# Mutational analysis of a minibinder against putative tyrosine-protein phosphatase OCA1 from Pucciniales

Target: MDQLNQQNRSGSKLVPPPNFGFVETDLYRSGEPSELSFRFIGSLKLRSLLWLAPRKPSDKFEEFLKVGGVVLHDLGIRHAASLDAVTEQSVTQALNLILNPSVYPLMIMCAGGSHRTGTVVGCLRKLQGWNLASIFEEYRRYAGAQHHIMNEQCEFNFLKHFLKKRKEKKV

Starting binder: SDDEEEERNFIRSVILMIKLYANIDELKEDDDLLEEFFDIIEAFIDGDDLEDIVDRLENLLEKVERRRRR

Co-folded model of the target and the binder:
């Protein structure tokens, strides 16, 4: 009992932020953390954080980043005239940062860590020469519960259609 | 320049394909829309003109969004 209580205390346990993942060496992705995840994020020794949500991070998270000396790169929508932070321009700005070694270790983050983050990572993967099936699979991995549904039906209707068409053209 | 415009259209195409994929459940409800999505992706892979690819993807996304409103 006492050891379980000690293991559950926040000071001794590292709790990843929502949707946490590795993109590459020293390149991470996630949704916005609560305070429970601040120690985990601190352990990554980030130099920079790329913020894609259309709002500012929470006050507590901004303070955590400032105290830790993490440079915040806020590329979210600053004006509400456009519906979507994920434009070609915003993705190009994000990719320019991601391709700059001096900002590493780097975390890519939006509110949930799935849609805006997944779009930027997907574009990075295409620049790296990934095929679309692999890009969509990585995107789906962080989209939550729909991953299981998409595996059963999307893979049949979408990825298998691609593979079938490519085999037929090869012949 | 032409190279800069092509890079922009390349990135636009990838963004739009991901947006359509995020709406795959709606695409699966209509065989014609799903087939159009596959056709556009094949054209992208084959290296067709990226401005045309972007236009087709935007039109398809609009059709999917209209279907959601119904």

All structures below, and all gains, losses and neutral effects, were computed rather than measured.

## A22M+L34F

The binder bearing A22M+L34F was predicted to underperform its parent, the best design so far. Binder A22, in helix 1, had rested against target Y139, while L34, in helix 2, had no persistent target contact. The variant could not be placed reliably on the target and was discarded. Methionine may have crowded Y139, although phenylalanine could also have disturbed the binder's own packing.

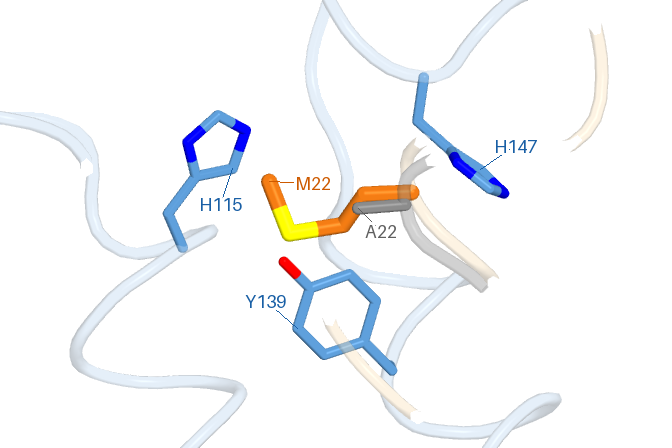
A22M beside target H115, Y139 and H147, with the old side chain in gray, the new one in orange and target residues in blue. Dashes in these pictures mark polar contacts in a single prediction; the description keeps to bonds found in a majority of the models.

## K19N

For K19N, the verdict was a large predicted gain. In helix 1, the lysine's salt bridge with target D84 gave way to a hydrogen bond from asparagine to target H115. Binder R12 stopped packing against target E88 and paired with D84 instead. The short amide probably suited the site by engaging the histidine while leaving the aspartate to arginine. This variant became the parent.

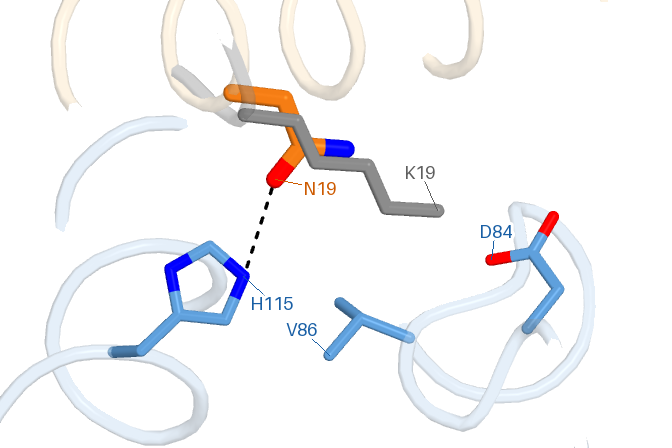
K19N with target D84, V86 and H115.

## N19H

When N19H was assessed, the modelled binder fell short of the parent. Histidine kept the hydrogen bond to target H115 and also packed against it, but the salt bridge from binder R12 to target D84 disappeared. The hydrogen bond alone was apparently insufficient, and the bulkier ring may have disturbed the neighboring charge pair. N19 was retained.

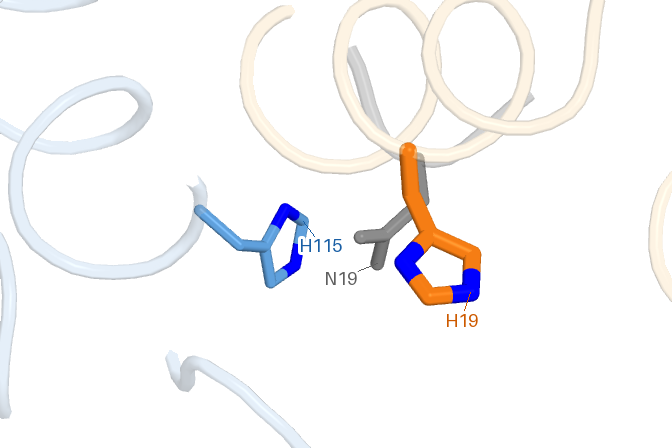
N19H with target H115.

## I15T+E35W

Following I15T+E35W, the complex was predicted to be much less stable. Binder I15, in helix 1, had packed against target V86, E88, V91 and T119, of which threonine reached only V86 and T119. In helix 2, tryptophan replaced a salt bridge to target R166 with packing along L163, K164, R166 and K167. Binder F37 also lost target F136. Reduced hydrophobic burial at position 15 was a plausible cause, though not separable from the change at 35. Neither mutation was kept.

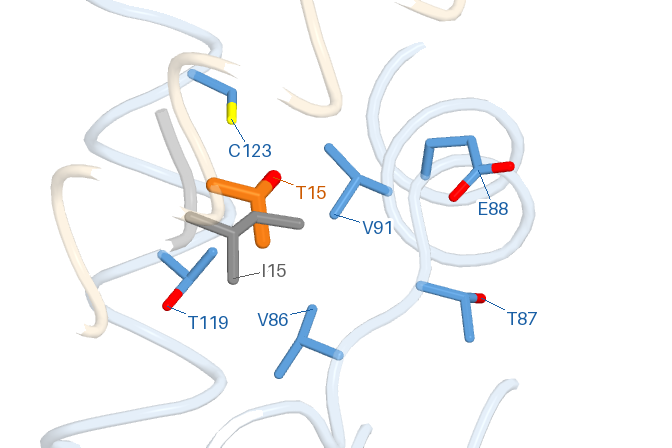
I15T with target V86, T87, E88, V91, T119 and C123.

## I24L+K28N

The binder bearing I24L+K28N, both in helix 1, outperformed the parent in the prediction. I24 had only grazed target R140 and E155, whereas leucine packed against C154 and F158. Asparagine at 28 gave up the lysine's salt bridge with target E155 and also settled against C154.

Other contacts shifted too. Binder N19 gained a hydrogen bond to the backbone of target L83, Y21 traded target R140 for Y139, F37 traded target F136 for F158, and E35 lost its salt bridge to target R166. Better nonpolar packing may have outweighed the lost charge pairs, but neither mutation could be credited alone. Both were carried forward.

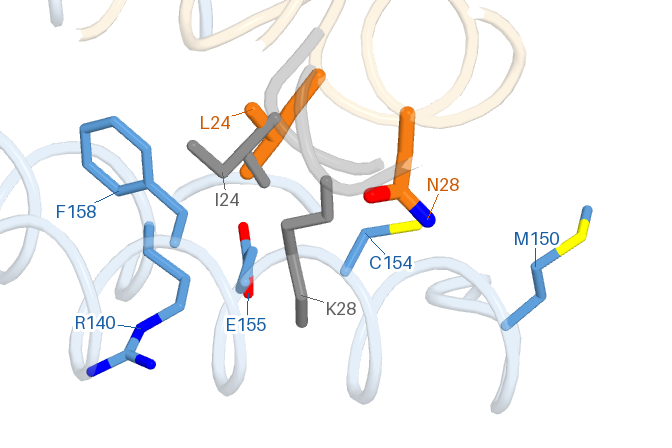
I24L+K28N with target R140, M150, C154, E155 and F158.

## I11V+R68N

I11V+R68N was judged a predicted loss. Valine in helix 1 preserved the isoleucine's contacts with target E88 and V91, but asparagine in helix 3 scarcely reached target L83, against which the arginine had packed. Binder F10 also lost target L127. Shortening both side chains may have loosened the fit, and the parent was kept.

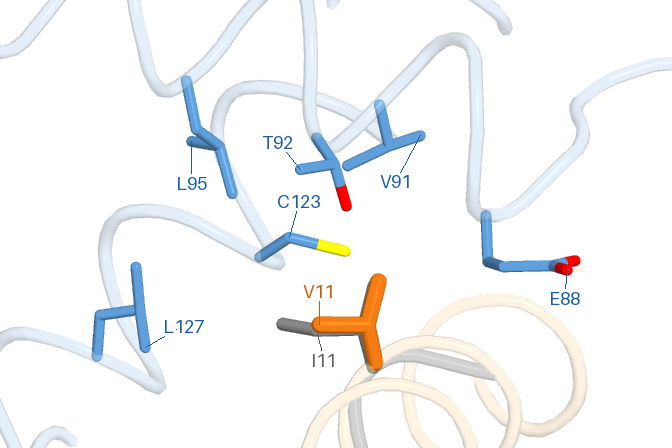
I11V with target E88, V91, T92, L95, C123 and L127.

## R12Y+L16K

On assessment, R12Y+L16K was predicted to perform far below the parent. Binder R12 had formed a salt bridge with target D84, which L16, a turn further along helix 1, had only brushed. No dependable binding mode emerged for the variant. Tyrosine could not supply the arginine's charge, and the nearby lysine apparently did not compensate, or was itself disruptive. Both mutations were dropped.

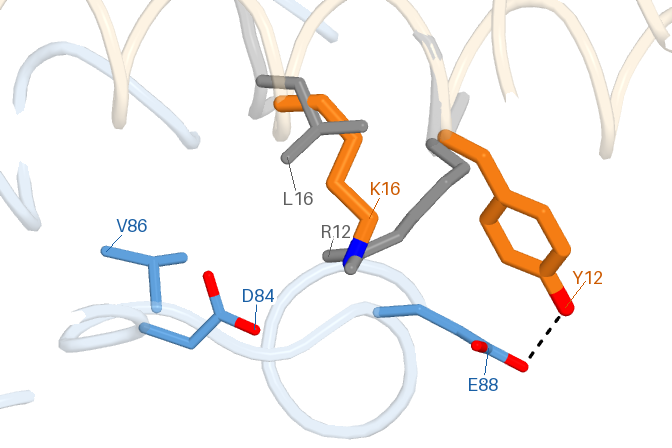
R12Y+L16K with target D84, V86 and E88.

## I15K+A22L

After I15K+A22L, the modelled complex was far less stable. In the parent, binder I15 had nestled among target V86, E88, V91 and T119, and A22 had met Y139. The variant's position on the target was uncertain. Burying a lysine would be costly, and leucine may have been too large beside Y139. Both readings agreed with the earlier variants at these positions, although those also carried paired mutations. The parent was unchanged.

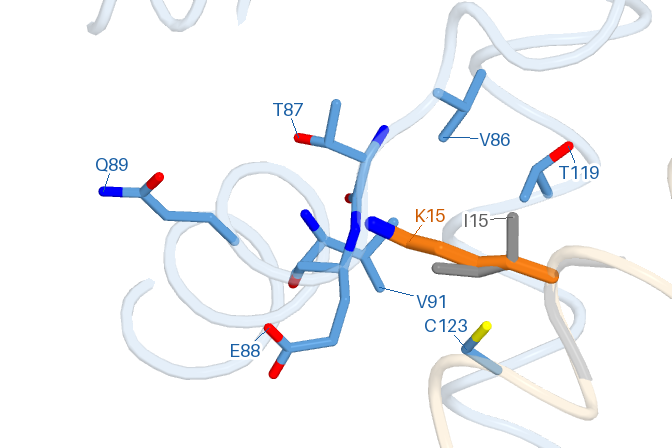
I15K, with the variant laid onto the earlier design's pose, beside target V86, T87, E88, Q89, V91, T119 and C123.

## N28R

The binder bearing N28R was expected to underperform the parent. Arginine packed against target C154 as asparagine had, while binder F10, far along the helix, lost target L127. These contacts did not clearly explain the decline. A long, flexible cation may offer little here, consistent with the earlier removal of lysine. N28 was retained.

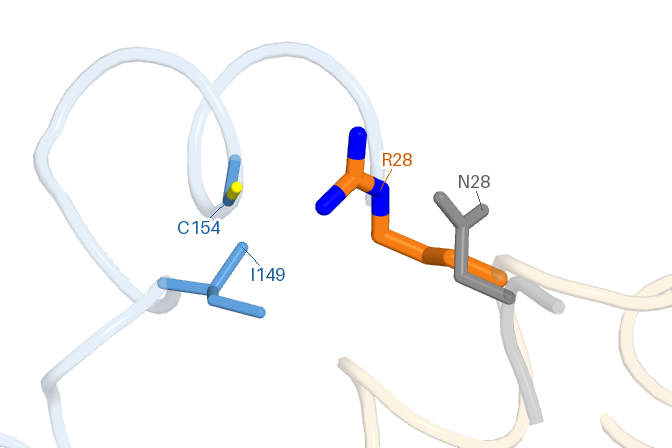
N28R with target I149 and C154.

## E35G+E42A

For E35G+E42A, the computed verdict was neutral. Both helix 2 glutamates had lain at the fringe of the interface, E35 near target H161 and K165, and E42 near K165 and K169. Glycine stayed in marginal contact with H161, alanine had no lasting partner, and binder Y21 lost target E155. Such exposed charges probably contributed little in this parent. The mutations were not adopted.

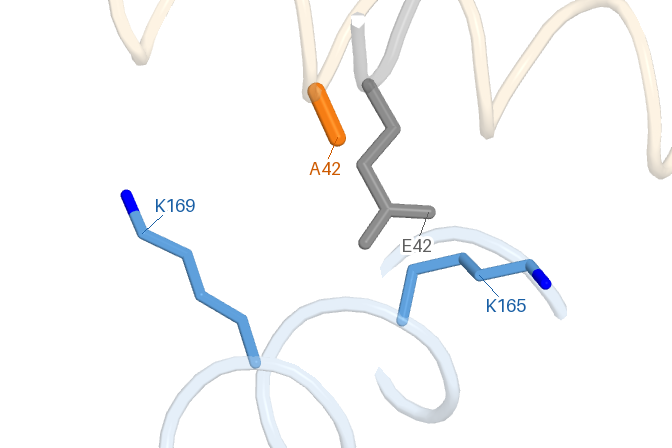
E42A with target K165 and K169.

## Y21T+L61A

Assessment of Y21T+L61A placed its predicted performance far below the parent's. Binder Y21, in helix 1, had packed among target F136, Y139, E155 and F158, while L61, in helix 3, had covered target loop residues L83 and D84. The variant yielded no trustworthy complex. Both replacements were much smaller and probably left gaps on separate parts of the interface. Neither was kept.

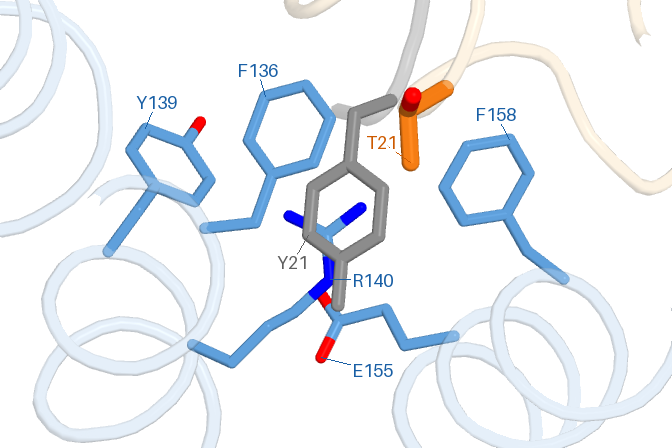
Y21T with target F136, Y139, R140, E155 and F158.

## L16N+I18L

Following L16N+I18L, the predicted stability of the complex fell sharply. Asparagine lost the faint contact of binder L16 with target D84. Leucine at 18 kept target T119 and Y139 but exchanged G122 for F136.

Helix 1 also appeared to shift. Binder I11 left target E88 and V91 and joined I15 against C123, R12 gained a salt bridge with target E88, and F10 lost target L127. Isoleucine's branching may have fitted the surface at G122 better, although L16N could also have been responsible. The parent was retained.

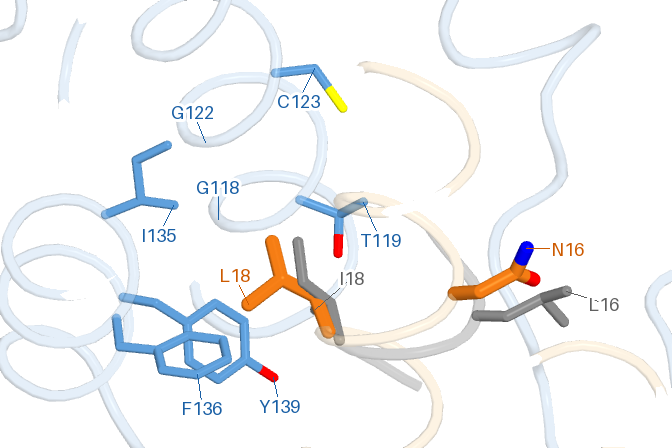
L16N+I18L with target G118, T119, G122, C123, I135, F136 and Y139.

## M17A

The binder bearing M17A underperformed the parent in the model. Methionine had reached from helix 1 to target L132, whereas alanine contacted F136 instead. Binder I18 gained target I135, and I41 lost target F158. A methyl group probably could not fill the hydrophobic space that the long side chain had occupied. M17 was kept.

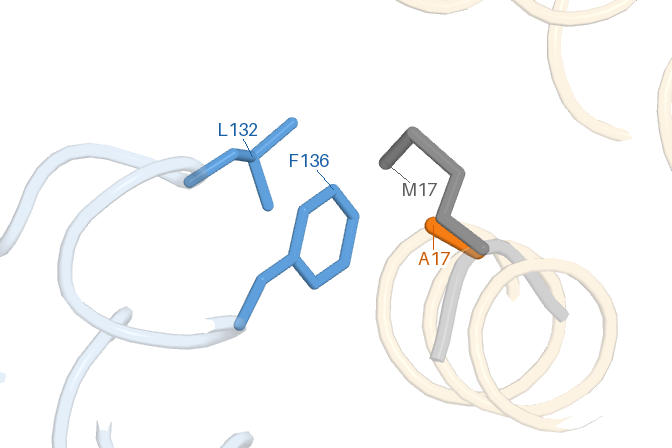
M17A with target L132 and F136.

## Y21A+L61F

The verdict on Y21A+L61F was a large predicted loss, with no well-defined placement on the target. Alanine removed the ring that had lain among target F136, Y139, E155 and F158, and phenylalanine enlarged the side chain facing target L83 and D84. Together with Y21T+L61A, this suggested a need for the ring at 21, although position 61 might instead have tolerated neither a smaller nor a larger residue. The variant was discarded.

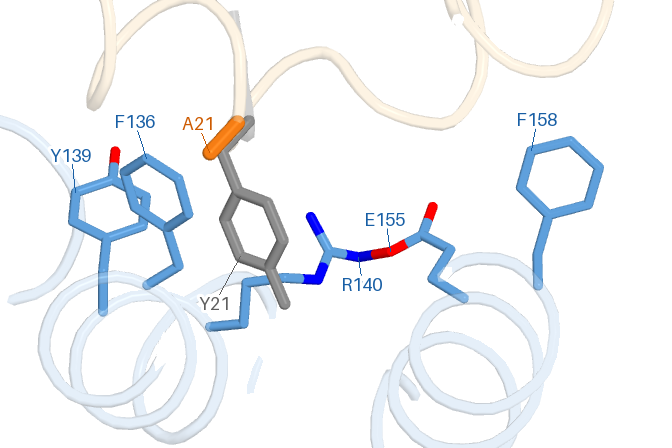
Y21A with target F136, Y139, R140, E155 and F158.

## V14E+R69V

When assessed, V14E+R69V was predicted to do far worse than the parent. Glutamate in helix 1 kept the valine's contacts with target C123 and K126, reached I135 and formed a salt bridge with K126. Binder Y21 also gained a hydrogen bond to target R140. Position 69, in helix 3, had no stable target contact before or after. The cost of stripping water from a carboxylate in a largely nonpolar site probably exceeded these gains, though an indirect effect of R69V was not excluded. Neither mutation was adopted.

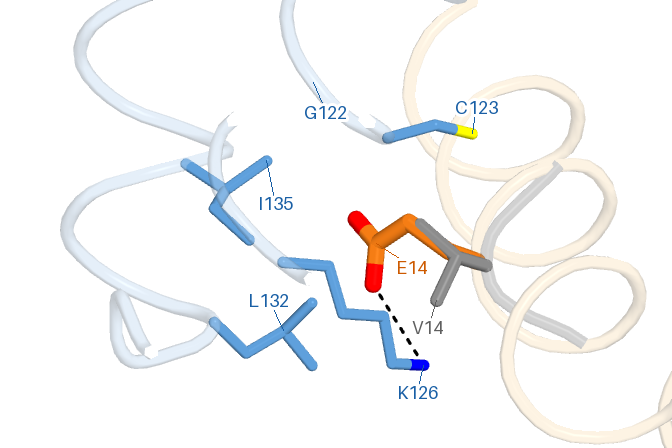
V14E with target G122, C123, K126, L132 and I135.

## F10L+Y21F

Following F10L+Y21F, the complex was predicted to be more stable. Leucine at 10 kept target K126 but lost L127, and binder I11 gained target L95. Phenylalanine at 21 stayed against target F136, Y139 and F158 and exchanged E155 for R140. The ring apparently sufficed without its hydroxyl, and the smaller leucine may have let helix 1 settle closer, but the contributions were not isolated. Both mutations were kept.

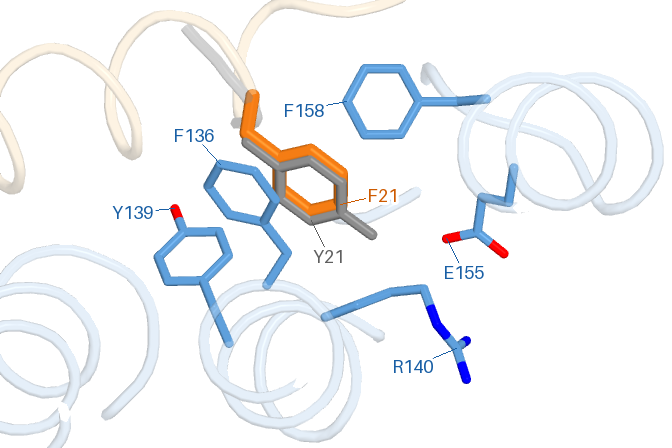
Y21F with target F136, Y139, R140, E155 and F158.

## Final design and features favored by the predictions

The best design carried F10L+K19N+Y21F+I24L+K28N. It was predicted to be far better than the starting binder, and its interface was modelled with confidence.

Final binder: SDDEEEERNLIRSVILMINLFANLDELNEDDDLLEEFFDIIEAFIDGDDLEDIVDRLENLLEKVERRRRR

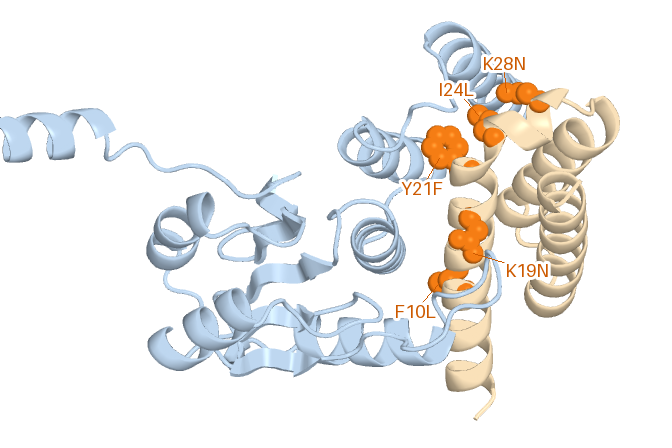
The final complex, with the target in pale blue, the binder in pale orange and side chains that differ from the start as orange spheres.

The predictions favored a hydrophobic face on binder helix 1, with branched aliphatic residues at 11, 14, 15 and 18 against target V91, L95, T119, C123 and Y139. They also favored a long nonpolar side chain at 17 for target L132, a ring at 21 among F136, Y139 and F158, and a small residue at 22. Leucine at 10, and leucine at 24 with asparagine at 28 beside target C154, belonged to favorable pairs. Apart from M17, these preferences rested largely on combined mutations.

The clearest polar preference was asparagine at 19, which hydrogen-bonded to target H115 and the L83 backbone while binder R12 paired with D84. Binder L61 and R68 covered the same target loop. In helix 2, F37, F38, I41, F44 and I45 extended the nonpolar surface over target L132, F158 and F162. Acidic residues on that helix paired with target K165 and K169 in the final model, although E35 and E42 had seemed dispensable earlier.

Variants were predicted to fare worse when they placed charge at 14 or 15, shrank 15, 17 or 21, enlarged 22, replaced R12, or put histidine at 19 or arginine at 28. An added salt bridge did not ensure a predicted gain, and the predictions favored keeping the center nonpolar and closely fitted, with polar pairs around it.